The target is a condensation domain-containing protein.

Target sequence: MTVQVRAGLGEGRLVTAVESVLCRHPELRGDAARCFHRVEVGDPVAATPARLAEAGDRLESEEGLLQAVWLDAGPERSGRLLLVLHEQAGVSWQTLLPELVSGWTSSA

Starting nanobody (VHH), numbered sequentially along the chain: QVQLQESGGGLVQAGGSLRLSCTTSGFISSDSLLSWFRQAPGEEREFVGAILGGGIVIDYADSVKGRFTISRDNAKNTFYLQMNSLKTEDTAVYYCAAEDELPLGFREPDSYKYWGQGTQVTVSS

This is the structural model for those sequences.
């Protein structure tokens, strides 16, 4: 699934929300260093298919069950956050997504 | 482009229930955000709640939590606001809104490109 990231939000808030979810859900078996990736891109929409495929490959080859890929279009343009959850995860987007969004929107 | 139309507004007594519908035209993906807002006279538009096109409820405003339920009918390009235990404070024009993907500022009206015309809900005591 995809989320629009407004210009100027910053990597720190995105990573902190992922860390919080991984802490609350140890069944996801990962840490932010393995689960969160920043990719600089010119066009987040055009880059999405390839970066989703890479995230899927990591879910198949690594222990973590969650991937978060920030397609960073620079400080002046909106980016995109790709969220991929392994089908064997014992938790659904219905649980995870409100927690992630709360983490992203609670900081000034 | 996406067009939205609300229906189901009206006059209801306090403690009653009402169900609003929002019919969408154009494509809404599972990653799109569908939201309800409301505006009382002299007030700013207030966030009520949000659901993804895929059926995941994202949030409700605290003032409606436990009383209002957002749902979607995937087959009909329609999403709903079920309003129970209505109070006179719920009197407002209710708007549906949409965005192509979940914006992090989803509680802010300025995050949405597509808006309905609004439907009046009046709760009498």
């Amino acid at each position: 699934m995809t989320v629009q990231v407004r210009a100027g939000l910053g990597e720190g808030r995105l990573v902190t929300a992922v860390e919080s979810v991984l802490c609350r859900h140890p069944e996801l078996r990962g840490d932010a260093a393995r689960c969160f990736h920043r990719v600089e891109v010119g066009d987040p929409v055009a880059a999405t298919p390839a970066r989703l495929a890479e995230a899927g490959d990591r879910l198949e080859s690594e222990e973590g069950l969650l991937q978060a890929v920030w397609l960073d279009a620079g400080p002046e343009r909106s980016g995109r956050l790709l969220l991929v959850l392994h089908e064997q995860a014992g938790v659904s987007w219905q649980t995870l997504l409100p927690e992630l969004v709360s983490g992203w929107t609670s900081s000034a | 482009q996406v067009q939205l139309q609300e229906s189901g507004g009206g006059l209801v007594q306090a403690g009653g229930s009402l169900r609003l519908s929002c019919t969408t035209s154009g494509f809404i993906s599972s990653d799109s955000l569908l939201s309800w807002f409301r505006q009382a006279p002299g007030e700013e538009r207030e966030f009520v709640g949000a659901i993804l096109g895929g059926g995941i409820v994202i949030d409700y405003a605290d003032s409606v939590k436990g009383r209002f339920t957002i749902s979607r009918d995937n087959a009909k390009n329609t999403f709903y606001l079920q309003m129970n235990s209505l109070k006179t404070e719920d009197t407002a024009v209710y708007y549906c809104a949409a965005e192509d993907e979940l914006p992090l500022g989803f509680r802010e009206p300025d995050s949405y490109k597509y808006w309905g015309q609004g439907t009046q809900v009046t709760v009498s005591s």

All structures and binding effects here were computed rather than measured, and would need checking by experiment.

## Round 1: p.Gly105Asp

Gly105, in the binder's CDR3, had no consistent contact with the target. For p.Gly105Asp, predicted binding was higher, and the variant became the working design. Asp105 lay against target Arg6 and formed salt bridges with both it and target Arg13. The carboxylate probably helped by complementing a positive patch that glycine had left unused.

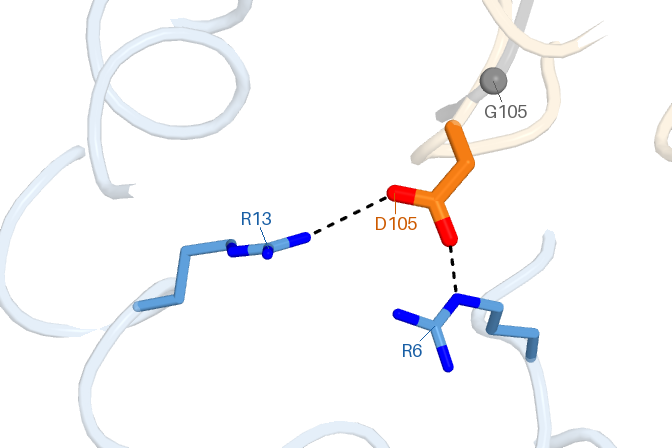
The p.Gly105Asp edit beside target Arg6 and Arg13, with the old residue in gray, the new side chain in orange and target residues in blue. Dashes in these pictures mark polar contacts in a single prediction; the text goes by what most predictions agree on, which may be fewer bonds.

## Round 2: p.Leu52Arg, p.Glu99Arg, p.Leu104Asp

Leu52 in CDR2 only grazed target Met1 and Leu97, as Glu99 in CDR3 did target Gln4. Binder Leu104 rested against target Leu9 and Trp104, with its backbone hydrogen-bonded to Gln4 and Trp104.

The sequence containing these edits was predicted to bind far more loosely and was dropped. No reliable complex could be modelled. Putting a charge in the hydrophobic site of Leu104 was a plausible cause, though the arginines may have contributed.

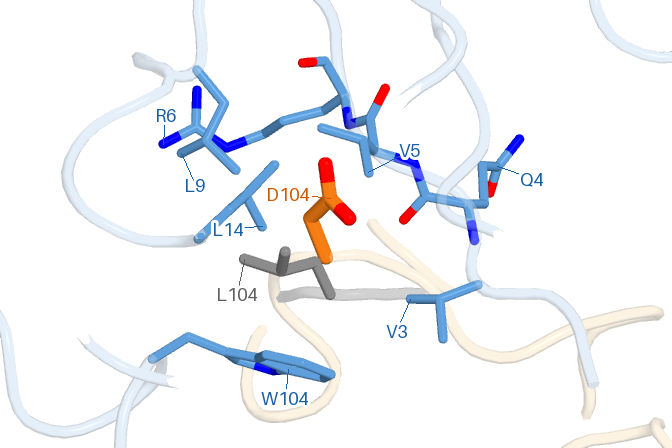
The p.Leu104Asp edit, superimposed on the earlier design's pose, near target Gln4, Leu9 and Trp104.

## Round 3: p.Ile58Leu, p.Pro103Thr, p.Phe106Pro

Ile58 in CDR2 contacted target Leu97 and Val101. In CDR3, Pro103 brushed target Val3 and Gln4, while Phe106 covered target Val101 and Thr105.

The model suggested that these edits enhanced recognition, and all three were kept. Leu58 retained target Leu97, Thr103 met target Gln4, and Pro106 retained target Val101. Binder Ile56, Leu102 and Leu104 gained contacts with target Pro98, Leu97 and Val3, respectively. Leu104 lost its contact with target Leu9 and its backbone bond to Gln4, and Asp105 stopped leaning on target Arg6. The loops may have settled into a better overall fit, but no single edit could be credited.

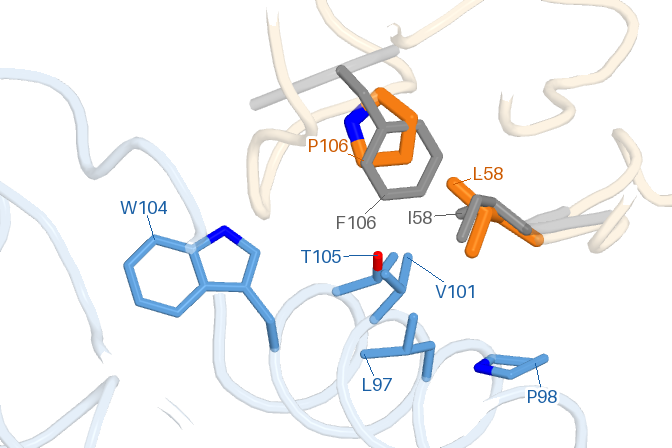
The p.Ile58Leu and p.Phe106Pro edits with target Leu97, Val101 and Thr105.

## Round 4: p.Asp110Glu

Asp110 in CDR3 made only glancing contact with target Arg6. With p.Asp110Glu, binding was expected to stay level with the working design, which was retained. Glu110 remained just as peripheral, and a salt bridge gained between binder Asp105 and target Arg6 brought no evident benefit.

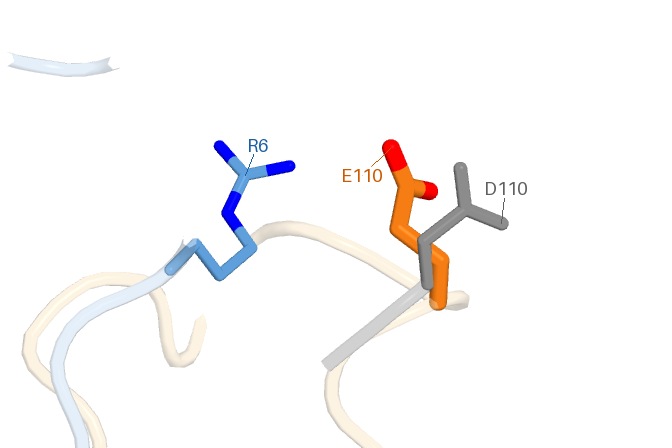
The p.Asp110Glu edit with target Arg6.

## Round 5: p.Gly54Ser

Gly54 in CDR2 had no regular partner on the target. For p.Gly54Ser, predicted binding was steady, and the edit was left out. Serine found no partner either, which probably explained the indifference, although binder Asp105 lost its packing against target Trp104.

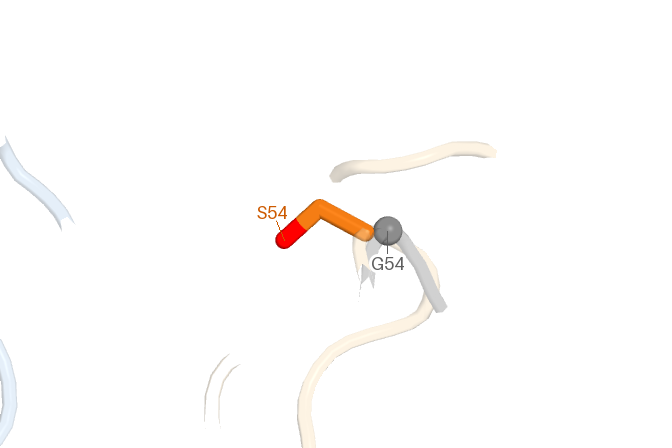
The p.Gly54Ser edit, with no target residue near enough to draw.

## Round 6: p.Asp105Leu, p.Pro106Asp, p.Ser111Phe

In CDR3, Asp105 now touched and hydrogen-bonded to target Trp104, Pro106 sat on target Val101, and Ser111 skimmed target Arg6.

The sequence containing these edits bound more loosely in the model and was discarded. Leu105 and Phe111 both lay against target Arg6, but Asp106 hardly reached target Val101, and binder Thr103 lost its packing against target Gln4. Losing the hydrogen bond at 105 and placing a charge beside valine may have outweighed the new contacts.

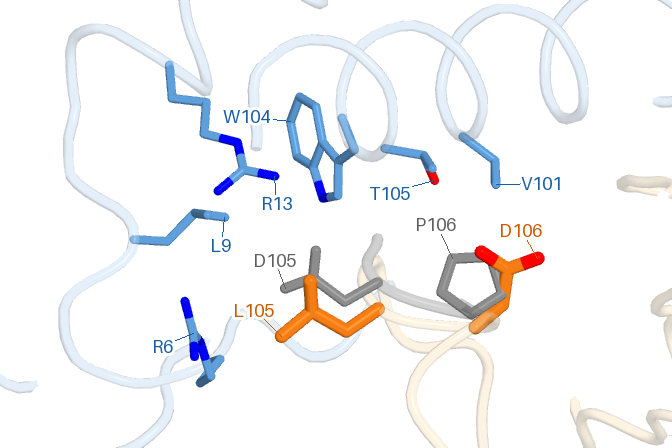
The p.Asp105Leu and p.Pro106Asp edits with target Arg6, Val101 and Trp104.

## Round 7: p.Leu102Val, p.Leu104Gly, p.Asp105Gln

Leu102 in CDR3 touched target Val3 and Leu97 and paired backbone to backbone with Gln4. Binder Leu104 contacted target Val3, Leu100 and Trp104, and both its backbone and binder Asp105 hydrogen-bonded to that tryptophan.

The model suggested that these edits severely hindered recognition, so none was kept. The binder could not be placed with confidence. Glycine at 104 was a likely contributor, since it removed a hydrophobic side chain and would loosen the loop, but its effect was not isolated.

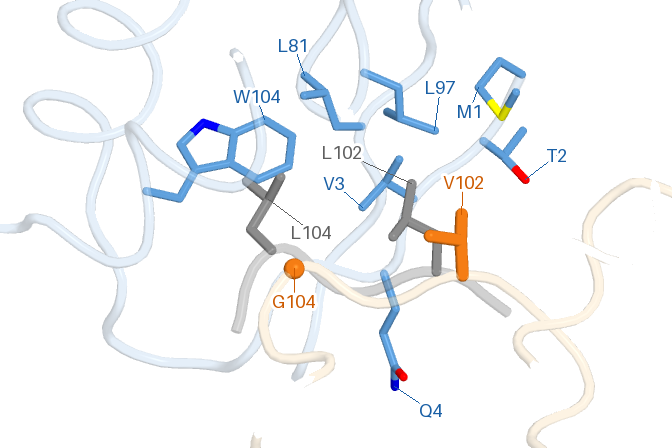
The p.Leu104Gly and p.Leu102Val edits with target Val3, Gln4, Leu97 and Trp104.

## Round 8: p.Pro106Leu

Binder Pro106 rested on Val101, in a target helix. With p.Pro106Leu, binding was expected to increase, and this became the working design. Leu106 kept that contact, while binder Asp59 also reached Val101, Thr103 hydrogen-bonded to the backbone of target Gln4, and Asp105 returned to target Arg6. Leucine may have preserved the hydrophobic match while freeing the backbone from proline's ring, letting neighbouring residues adjust.

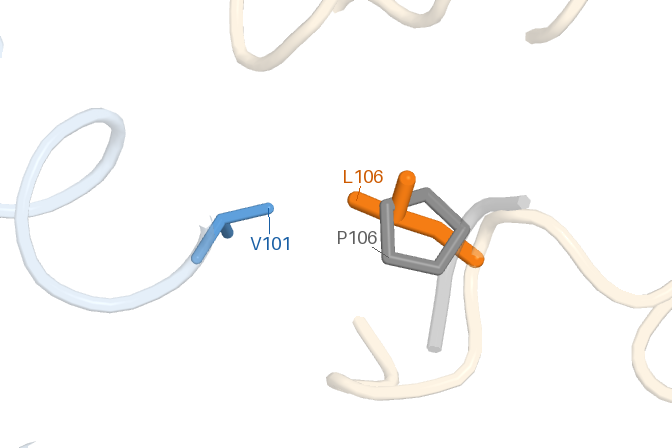
The p.Pro106Leu edit with target Val101.

## Round 9: p.Glu101Ile

Glu101 in CDR3 lay against target Gln4 and formed a salt bridge with target Arg80. For p.Glu101Ile, computed binding held steady, and glutamate stayed. Ile101 kept the Gln4 contact without the bridge. Binder Leu104 regained its backbone bond to Gln4, while Asp105 lost packing against target Arg6. The bridge thus seemed dispensable here, perhaps offset by better backbone pairing.

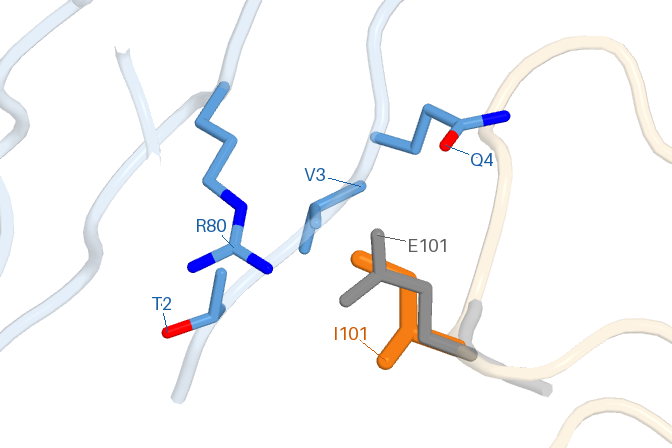
The p.Glu101Ile edit with target Gln4 and Arg80.

## Round 10: p.Leu106Ile

Binder Leu106 sat against target Val101. The sequence containing p.Leu106Ile was predicted to bind about as tightly and was not adopted. Ile106 held the same contact, suggesting that either branching pattern fitted. Binder Asp59 and Arg107 lost their packing against target Val101 and Thr105, respectively, at little apparent cost.

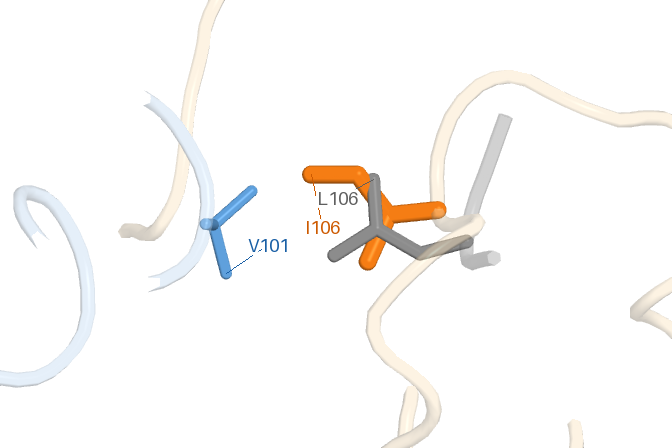
The p.Leu106Ile edit with target Val101.

## Round 11: p.Leu102Asp

Binder Leu102 spanned target Val3 on a strand and Leu97 on a helix, with a backbone bond to Gln4. The model suggested that p.Leu102Asp greatly hindered recognition, and it was rejected. Asp102 kept only the Val3 contact. A short, charged side chain was probably costly to strip of water in this hydrophobic spot, and the backbone pairing was lost as well.

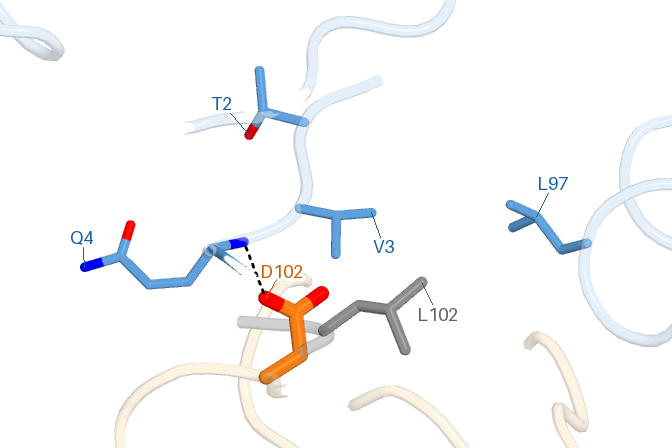
The p.Leu102Asp edit with target Val3, Gln4 and Leu97.

## Round 12: p.Ile56Phe, p.Leu58Phe, p.Thr103Leu

In CDR2, Ile56 contacted target Trp93, Gln94 and Pro98, and Leu58 contacted target Leu97. Binder Thr103 hydrogen-bonded to the backbone of target Gln4.

With these edits, binding was expected to fall far below the working design, which stayed in place. Phe56 touched only target Gln94, Phe58 moved to target Pro98, and Leu103 met Gln4 without the hydrogen bond. Two rings may have been too bulky against the helix, and hydrogen bonds gained elsewhere in CDR3 did not compensate.

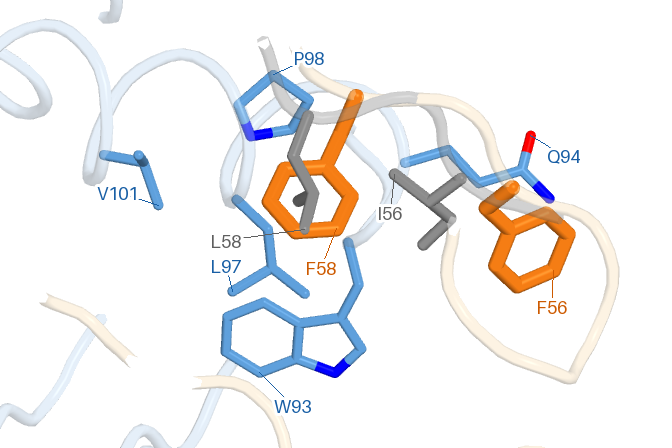
The p.Ile56Phe and p.Leu58Phe edits with target Trp93, Gln94, Leu97 and Pro98.

## Round 13: p.Glu99Asp, p.Leu106Ile, p.Asp110Glu

Binder Glu99 and Asp110 only brushed target Gln4 and Arg6, respectively, while Leu106 contacted target Val101. For these edits, modelled binding was steady, and none was carried forward. Asp99 stayed marginal, Glu110 had no lasting contact, and Ile106 kept Val101. Each swap preserved side-chain character, which likely explained the tolerance.

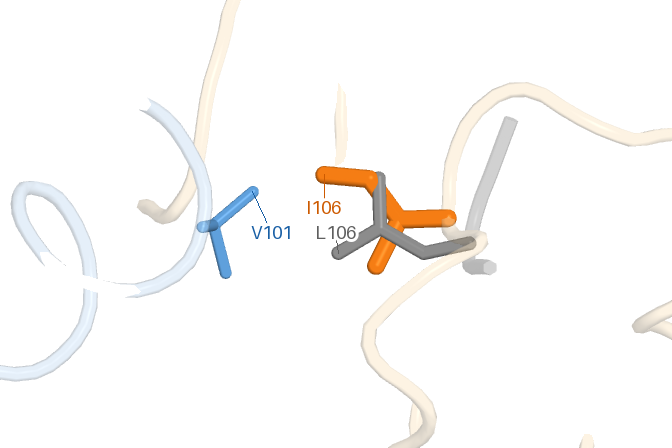
The p.Leu106Ile edit beside target Val101.

## Round 14: p.Glu101Arg, p.Leu104Phe, p.Asp110Glu

Binder Glu101 engaged target Gln4 and Arg80, Leu104 nestled against target Val3, Leu100 and Trp104, and Asp110 grazed target Arg6.

The sequence containing these edits was predicted to bind more loosely and was set aside. Arg101 hydrogen-bonded to target Thr2 but sat near the positive Arg80. Phe104 contacted target Val5, Leu9, Leu14 and Trp104, and Glu110 had no stable partner. Binder Leu102 lost target Leu97, and Asp105 lost Trp104. Charge repulsion, displacement by the larger ring, or both could have been responsible.

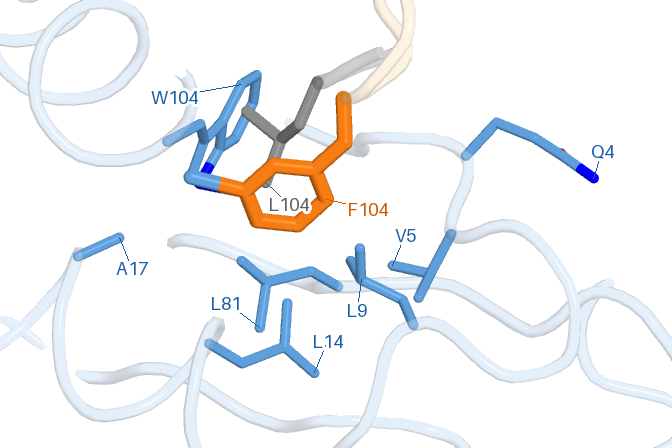
The p.Leu104Phe edit with target Val5, Leu9, Leu14 and Trp104.

## Round 15: p.Leu58Phe, p.Asp59Asn, p.Glu101Asn

In CDR2, Leu58 touched target Leu97 and Asp59 touched target Val101, while binder Glu101 engaged target Gln4 and Arg80.

The model suggested that these edits hindered recognition, and they were dropped. Phe58 spread over target Leu97, Pro98 and Val101, and Asn59 hydrogen-bonded to target Ser102. Asn101 lost the salt bridge and, unlike isoleucine earlier, most of the Gln4 contact. That double loss may have mattered, but the contacts alone did not settle the cause.

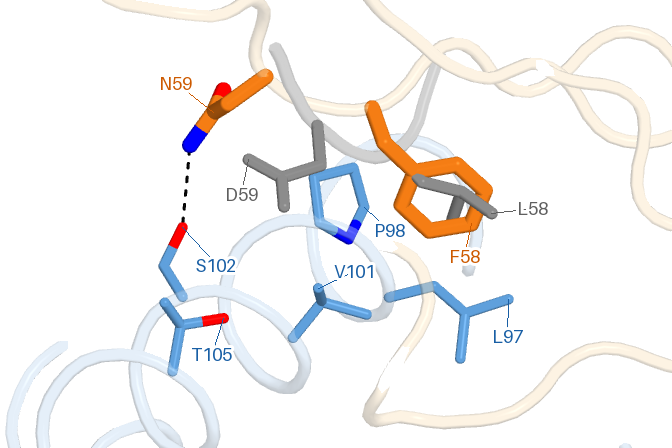
The p.Leu58Phe and p.Asp59Asn edits with target Leu97, Pro98, Val101 and Ser102.

## Round 16: p.Leu58Tyr, p.Leu102Tyr, p.Leu104Arg

Together, these three binder leucines covered target Val3, Leu97, Leu100 and Trp104. With all three replaced, binding was expected to decrease sharply, and the working design stood. No dependable binding arrangement emerged. Larger polar or charged groups probably suited this hydrophobic surface poorly.

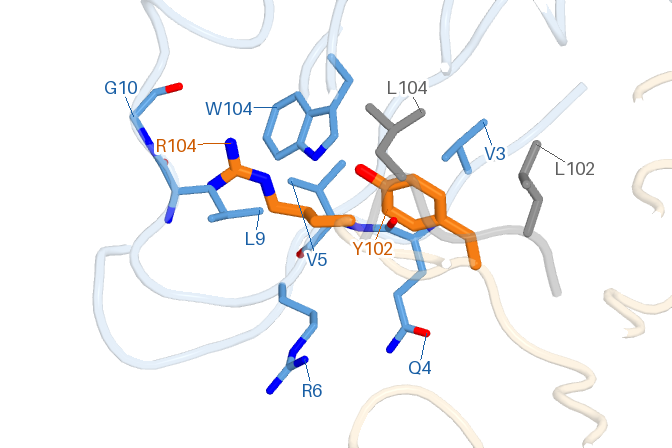
The p.Leu102Tyr and p.Leu104Arg edits, superimposed on the earlier design's pose, near target Val3, Arg6, Leu9 and Trp104.

## Round 17: p.Leu102Ile

Binder Leu102 contacted target Val3 and Leu97 and paired with the Gln4 backbone. For p.Leu102Ile, predicted binding was essentially unchanged, and leucine stayed. Ile102 lost Leu97 but kept Val3 and the pairing, while the backbone of binder Leu104 gained a hydrogen bond to target Trp104. Set beside the aspartate result, this suggested that hydrophobicity and backbone pairing mattered more than exact shape.

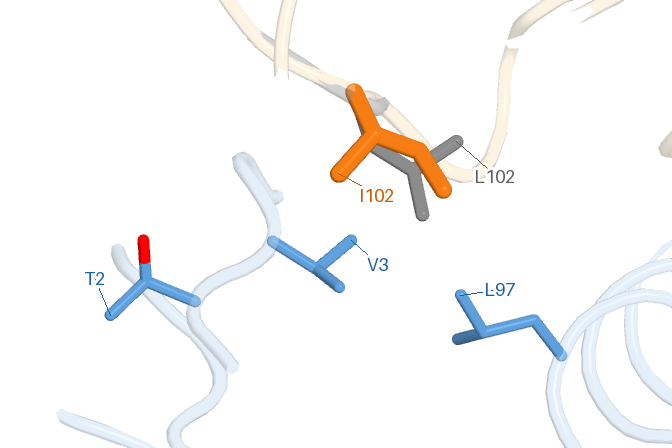
The p.Leu102Ile edit with target Thr2, Val3 and Leu97.

## Round 18: p.Val57Leu, p.Thr103Tyr, p.Leu104Val

Val57 in CDR2 skimmed target Pro98, Thr103 hydrogen-bonded to target Gln4, and Leu104 contacted target Val3, Leu100 and Trp104.

The sequence containing these edits was computed to bind with similar tightness and was not taken forward. Leu57 stayed peripheral, and Tyr103 lay against Gln4. Val104 paired with the Gln4 backbone and touched target Leu9, Leu14 and Trp104. Binder Asp105 traded Trp104 for a salt bridge with target Arg13, Glu101 bonded to target Thr2, and Leu102 lost target Leu97. Gains and losses apparently balanced.

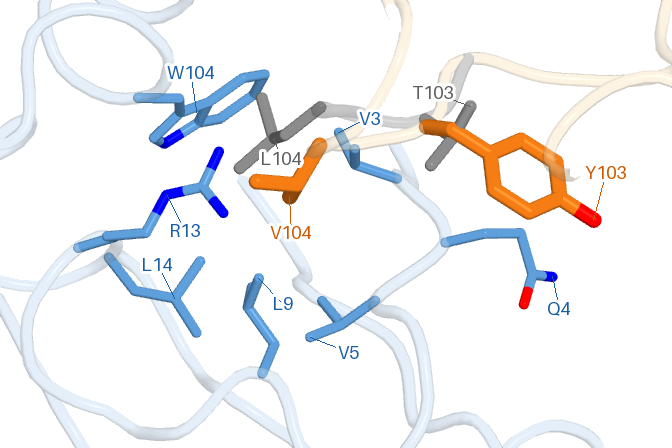
The p.Leu104Val and p.Thr103Tyr edits with target Gln4, Leu9, Leu14 and Trp104.

## What the predictions favor

The best design came from round 8 and was predicted to bind far better than the starting nanobody, from which it differed by p.Ile58Leu, p.Pro103Thr, p.Gly105Asp and p.Phe106Leu.

Final sequence: QVQLQESGGGLVQAGGSLRLSCTTSGFISSDSLLSWFRQAPGEEREFVGAILGGGIVLDYADSVKGRFTISRDNAKNTFYLQMNSLKTEDTAVYYCAAEDELTLDLREPDSYKYWGQGTQVTVSS

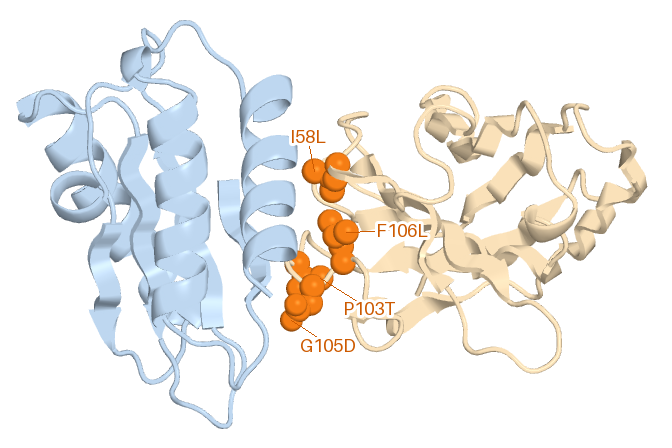
The final complex, with the target in pale blue, the binder in pale orange and side chains that differ from the start as orange spheres.

The predictions favor a CDR3 that pairs with the target backbone at Gln4 and presents aliphatic side chains to target Val3, Leu97, Leu100, Val101 and Trp104. That means leucine or isoleucine at binder positions 102 and 106, and leucine at 104, where valine was tolerated in one combination. Around this core, they favor aspartate at 105, near target Arg6, Arg13 and Trp104. Threonine at 103 offers a hydrogen bond but appeared replaceable, and 101 accepted glutamate or isoleucine. In CDR2, Ile56 and Leu58 suit the target helix from Trp93 to Pro98.

The clearest thing to avoid is aspartate at 102. Charge or glycine at 104, aspartate at 106, aromatic rings at 56, 58, 102 or 104, and arginine or asparagine at 101 also accompanied weaker predicted binding, though only alongside other edits.